The target is a protein from Bacillota containing a ribosomal protein eL8/eL30/eS12/Gadd45 domain; the sequence used may be just one domain of it. The site combines a β-strand with neighbouring helices and loops, and the binder is a nanobody, numbered sequentially rather than by an antibody scheme. All structures and verdicts on binding here are computed, not measured.

Target sequence: MQKLLNMLGLCARAGRLTTGEKACLDKIRSGGAYVALLDGASAKNAVKSITDACTYHEVPLIRTPEYALGDAIGKPGRMACVVTDEGFAKSIIKIYQSI

Starting nanobody: QVQLVESGGGLVQAGGSLRLSCAASGRTSSIFTMGWFRQAPGKEREIVGAISSYSGRTYYADSVRGRVTISRDYAQNTVYLQMNSLKPEDTAVYYCAAGPVLFLEDVPRDEDVGYWGQGTQVTVSS

Computed backbone of the complex, before any changes:
């Protein structure tokens, strides 16, 4: 898990993340999201909304440990983000598969 | 969209075995995890187990661990739940579930599911 969170930090510094529930939904719906991430503490309505969008638009979704997402991306308290770069997304999926 | 069709439910005596099947059809490229939930009368729906397409990783709830096995036929987009040593407390409606969530240590919840089957009744009598 820590390697995945570290890669998210790199992605954020490279400007390849979109954060915030509304912005994430917009990116997922427009085809600009390659992986979505939701904090384990995310509210059920937000989880349902993002999960439904990911289902329809065929975007894989990762749940992080509670309160870990915002710290990893340098924006404490953020509950959702999407990866907007295919290369970073492939790296994140590879890290997921190795755990 | 995706359709999930369960089969294999029924009445079985305690100590018996049952194999549930769930076939997925339609736009299955949106399915990254398949699994099973169950709902006993008067209880909330709970996960039984799940299998990831990306890793082959399986999860089993503590209440069924050691008694169930999830397997997948990738070519047929079908997931199976083999249940052994069945107990009356296993009596429930069993739902096939599928969706985009890649699980690790966290237990998949209802809100993590993209598609649900209609459910199949499993009744275990003593």
């Amino acid at each position: 898990m820590q390697k995945l969170l570290n890669m998210l930090g790199l992605c954020a510094r490279a400007g390849r993340l979109t954060t915030g529930e509304k912005a994430c939904l917009d990116k997922i719906r427009s085809g600009g999201a390659y992986v979505a991430l939701l904090d384990g503490a995310s509210a059920k309505n937000a989880v349902k909304s993002i999960t439904d969008a990911c289902t329809y638009h065929e975007v894989p979704l990762i749940r992080t440990p509670e309160y870990a997402l915002g710290d990893a991306i340098g924006k404490p308290g953020r509950m959702a983000c999407v990866v907007t770069d295919e290369g970073f997304a492939k790296s994140i999926i590879k890290i997921y598969q190795s755990i | 969209q995706v359709q999930l069709v369960e089969s294999g439910g029924g009445l079985v005596q305690a100590g018996g075995s049952l194999r549930l099947s769930c076939a997925a059809s339609g736009r299955t490229s949106s399915i990254f995890t398949m699994g099973w939930f169950r709902q006993a009368p008067g209880k909330e729906r709970e996960i039984v187990g799940a299998i990831s397409s990306y890793s082959g990783r399986t999860y089993y709830a503590d209440s069924v661990r050691g008694r169930v096995t999830i397997s997948r036929d990738y070519a047929q987009n079908t997931v199976y739940l083999q249940m052994n040593s069945l107990k009356p407390e296993d009596t429930a409606v069993y739902y096939c579930a599928a969706g985009p969530v890649l699980f690790l240590e966290d237990v998949p919840r209802d809100e993590d599911v993209g598609y649900w089957g209609q459910g199949t009744q499993v009744t275990v009598s003593s």

At the outset, the nanobody's CDR3 hydrogen-bonds to the backbone of target Leu61, CDR1 lies against target Glu58, and CDR2 meets the helix bearing target Tyr96. Every swap is made in the binder, on the running best.

## Y54W and L104M

The mutant combining Y54W in CDR2 with L104M in CDR3 is inferior by the score. Trp54 reaches target Pro60 and keeps Ile93, but gives up the tyrosine's packing on Tyr96 and Gln97 and its backbone hydrogen bond to Gln97. Met104 retains the leucine's contacts and adds target Leu4, so the losses at 54 are the likelier cause.

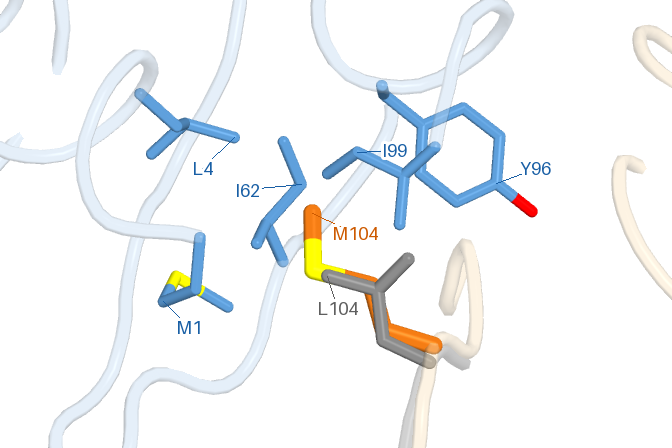
L104M beside target Met1, Leu4, Tyr96 and Ile99, with the old side chain gray, the new one orange and target residues blue. In every panel, a dashed line is a polar contact in that particular model; the discussion ignores those that don't recur across predictions.

## Y54R and E111G

With Y54R and E111G, the modelled interface deteriorates sharply. Arg54 only grazes target Gln97, where the aromatic ring packed along the helix. In CDR3, Gly111 loses the glutamate's packing on target Lys44 and Val47 and its backbone hydrogen bond to Thr51. Either loss could account for the decline.

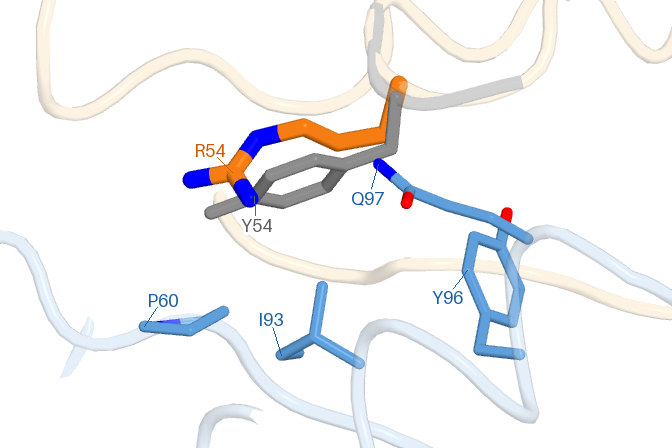
Y54R with target Ile93, Tyr96 and Gln97.

## S52A and S55M

The CDR2 swaps S52A and S55M are together predicted to be deleterious. Alanine lacks a hydroxyl, and the hydrogen bond to target Tyr96 disappears. Met55 packs on target Gln97 and binder Arg57 gains a bond to the Tyr96 backbone, but binder Tyr54 loses its backbone bond to Gln97.

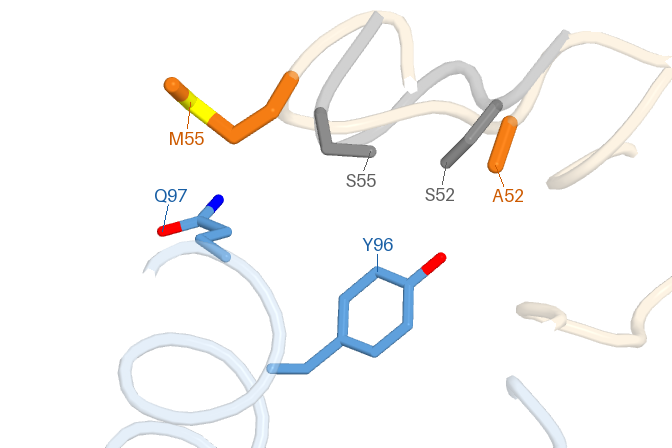
S52A and S55M near target Tyr96 and Gln97.

## L102S, L104M and Y115D

A mutant carrying L102S, L104M and Y115D, all in CDR3, is far inferior by the score, and no reliable pose emerges. Leu102 had packed against target Pro60, Ile62 and Tyr96, and Tyr115 against target Thr55. Small polar replacements plausibly leave these surfaces uncovered.

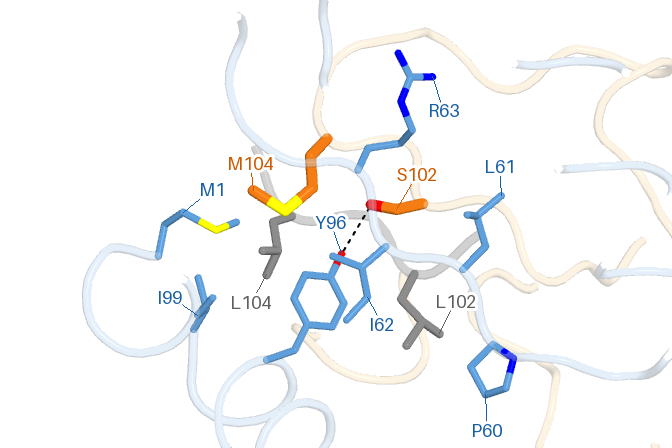
L102S and L104M with target Met1, Pro60, Ile62 and Tyr96.

## S30G and L102F

S30G in CDR1, paired with L102F, is predicted to be strongly deleterious. Gly30 largely withdraws from target Glu58, while Phe102 keeps the leucine's contacts. Binder Phe32 also loses target Glu58 and Val59, and binder Tyr54 loses Tyr96. A looser CDR1 or a bulkier residue at 102 could each disturb these neighbours.

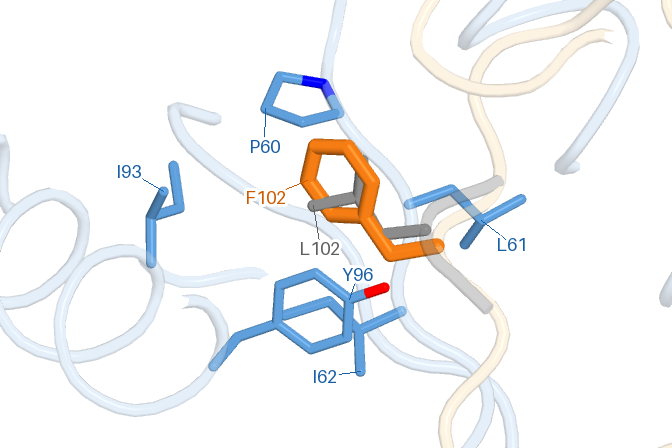
L102F among target Pro60, Leu61, Ile62 and Tyr96.

## S29D and S52N

The modelled interface deteriorates markedly under S29D and S52N. In CDR1, a hydrogen bond to target Glu58 gives way to two nearby negative charges, a likely penalty. Asn52 still bonds to target Tyr96 and now packs on it, although binder Tyr54 loses that packing.

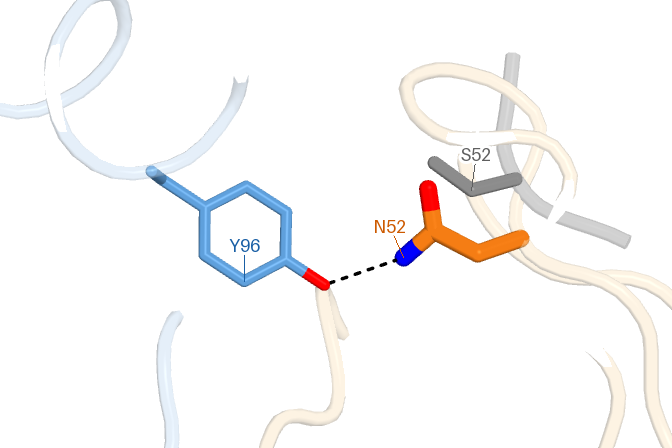
S52N next to target Tyr96.

## R57V and E111Y

Combining R57V with E111Y gives a mutant far inferior by the score. The short valine cannot replace the arginine's hydrogen bond to the backbone of target Ile99. Tyr111 still packs on target Lys44 and Val47, but drops the backbone bond to Thr51 and a charge suited to this lysine-bearing helix.

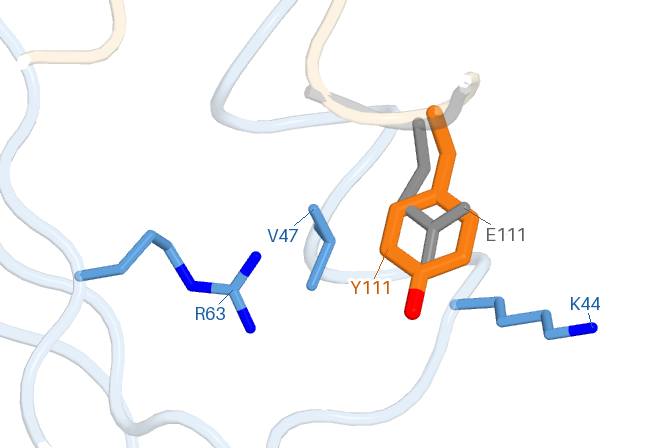
E111Y with target Lys44, Val47 and Arg63.

## D112G and G114H

The CDR3 swaps D112G and G114H are predicted to be highly deleterious, leaving the pose uncertain. Glycine removes the carboxylate that paired with target Arg63. Histidine may also crowd target Thr51 and Thr55, which Gly114 only brushed.

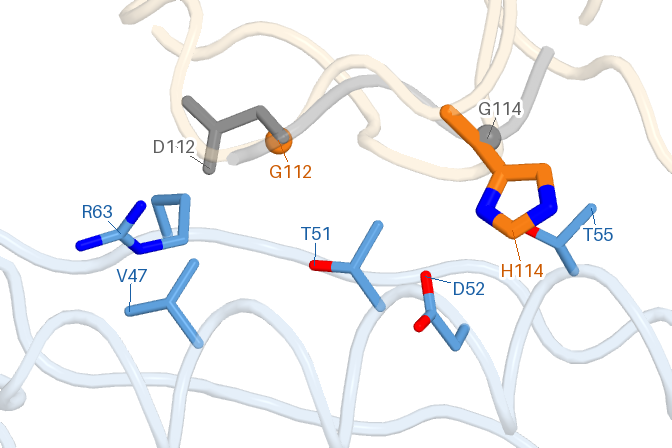
D112G and G114H near target Thr51, Thr55 and Arg63.

## S29Y and P100I

With S29Y and P100I, the modelled interface deteriorates severely and the nanobody cannot be placed with confidence. Ser29 had bonded to target Glu58. Pro100 had packed on target Thr51, Cys54, Thr55 and Leu61 while pairing with the Leu61 backbone, an arrangement that may depend on its rigid ring.

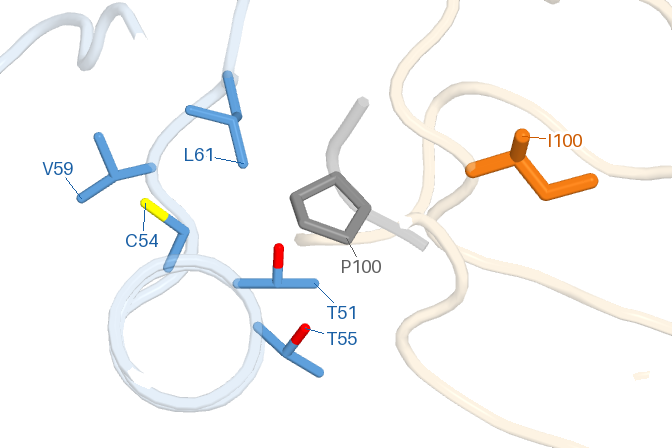
P100I, overlaid on the earlier pose, with target Thr51, Cys54, Thr55 and Leu61.

## F32Y, V101L and L104Q

The mutant with F32Y in CDR1 and V101L and L104Q in CDR3 is superior by the score, and becomes the running best. Gln104 trades hydrophobic contact with target Met1 and Ile99 for hydrogen bonds to the backbone of Tyr96 and Gln97; an amide suits the exposed backbone at a helix end. Leu101 stays on target Leu61, and Tyr32 keeps only Pro60. Binder Leu102 gains packing on target Ile93 and a backbone bond to Tyr96, while binder Ser52 loses its bond to Tyr96. The glutamine is an attractive explanation, but is not tested alone.

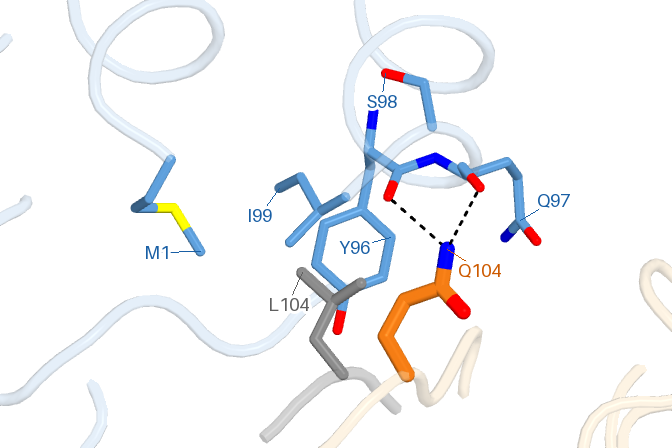
L104Q with target Met1, Tyr96, Gln97 and Ile99.

## L102D, R109G and G114T

Together, the CDR3 swaps L102D, R109G and G114T are predicted to be very deleterious, and yield no dependable pose. Aspartate would put a charge where leucine sat among target Pro60, Ile62, Ile93 and Tyr96, probably at considerable cost. The mutant also removes Arg109, which bonded to the backbone of target Gly40, and adds bulk near Thr55.

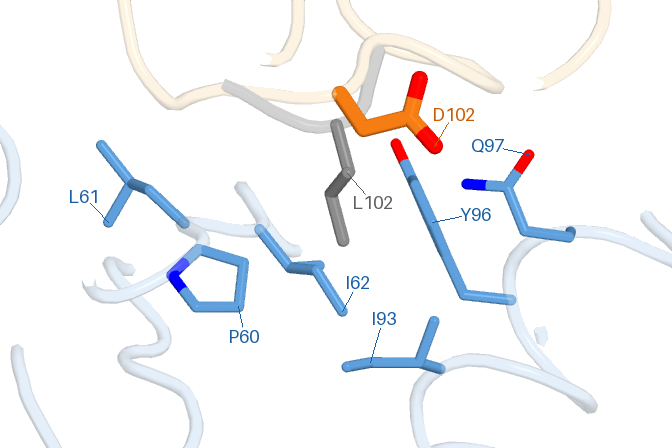
L102D, overlaid on the earlier pose, among target Pro60, Ile62, Ile93 and Tyr96.

## D106E and V107P

The modelled interface improves with D106E and V107P in CDR3, and both are carried forward. Neither new residue holds a steady target contact, although binder Arg109 now packs on target Arg63. The contacts explain little here; proline may stiffen the loop in a useful shape.

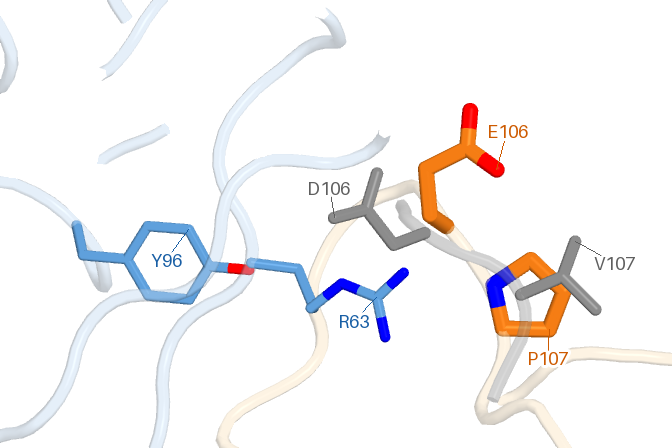
D106E and V107P with target Arg63 and Tyr96.

## S29D and P100G

S29D with P100G is far inferior by the score. The pose shifts, neither new residue engages the target steadily, and binder Leu102 leaves target Pro60. The proline's packing and backbone bond to target Leu61 are gone, again suggesting an anchoring role, though the aspartate may contribute.

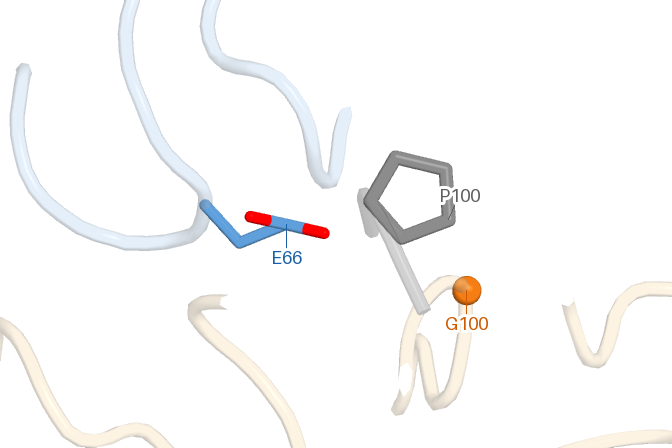
P100G and target Glu66, with the old binder overlaid on the new pose.

## P100L and D112Y

Introducing P100L and D112Y is predicted to be severely deleterious, with no trustworthy pose. Leucine is hydrophobic but lacks proline's backbone constraint, and tyrosine cannot form the salt bridge with target Arg63. The two effects cannot be separated.

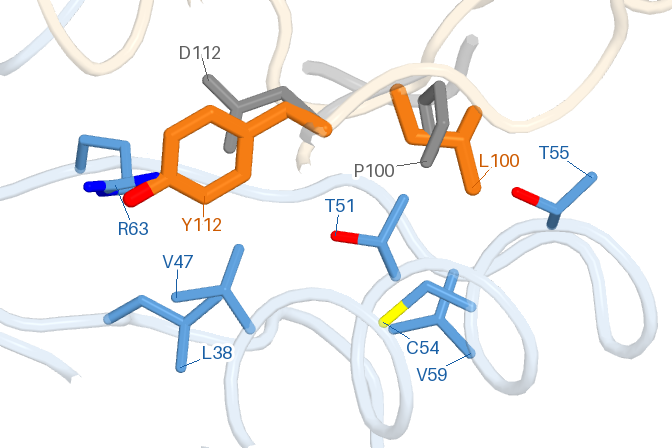
P100L and D112Y, overlaid on the earlier pose, near target Thr51, Cys54 and Arg63.

## S29Y and D112E

With S29Y and D112E the modelled interface improves, making this mutant the running best. Tyr29 hydrogen-bonds to and packs on target Glu58, with which the serine had by now little contact. The longer Glu112 preserves the salt bridge with target Arg63 and adds packing. Binder Tyr54 also gains hydrogen bonds to target Ile93 and Gln97 and packs on Tyr96 again. In hindsight, P100I is the likelier culprit in the earlier S29Y mutant, although the backgrounds differ.

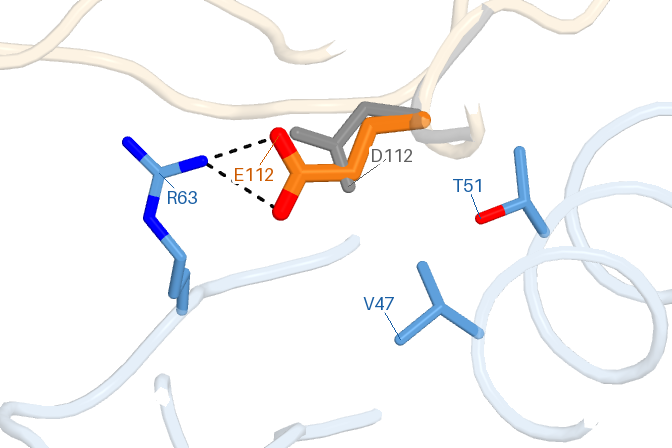
D112E with target Val47, Thr51 and Arg63.

## Y54R and G114A

The pairing of Y54R and G114A is much inferior by the score. Arginine again merely skims target Gln97, surrendering the tyrosine's packing and hydrogen bonds along the helix. Ala114 gains contact with target Thr55, while binder Tyr29 loses its bond to Glu58. The repeated loss of contacts points to position 54.

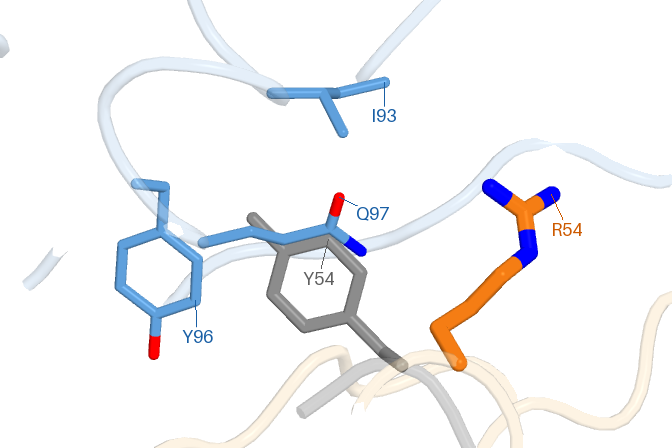
Y54R beside target Ile93, Tyr96 and Gln97.

## The resulting design

The best design carries S29Y, F32Y, V101L, L104Q, D106E, V107P and D112E. It is far superior to the start by the score, with a confidently predicted interface in which binder Glu106 and Pro107 now also hydrogen-bond to target Arg63.

Final nanobody: QVQLVESGGGLVQAGGSLRLSCAASGRTYSIYTMGWFRQAPGKEREIVGAISSYSGRTYYADSVRGRVTISRDYAQNTVYLQMNSLKPEDTAVYYCAAGPLLFQEEPPRDEEVGYWGQGTQVTVSS

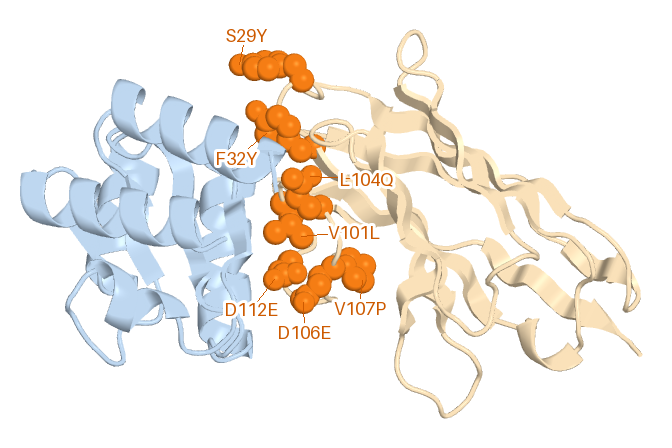
The final complex, with the target pale blue, the binder pale orange and the changed side chains as orange spheres.

Since swaps were always combined, preferences at single positions remain inferences. The predictions favor a CDR3 paired with the backbone of target Leu61, with proline at binder position 100 and leucine at 102 covering the hydrophobic surfaces on either side. At the target helix bearing Tyr96 and Gln97, they favor tyrosine at 54 for packing and hydrogen bonds, with glutamine at 104 and arginine at 57 reaching exposed backbone. Target Arg63 is best met by an acid at 112, target Glu58 by Arg27 and a hydrogen-bonding tyrosine at 29, and target Lys44 and Val47 by glutamate at 111.

The predictions disfavor mutants that replace Pro100 or Tyr54, put a small polar residue or phenylalanine at 102, remove the acid at 111 or 112, enlarge Gly114, or place aspartate at 29 near target Glu58.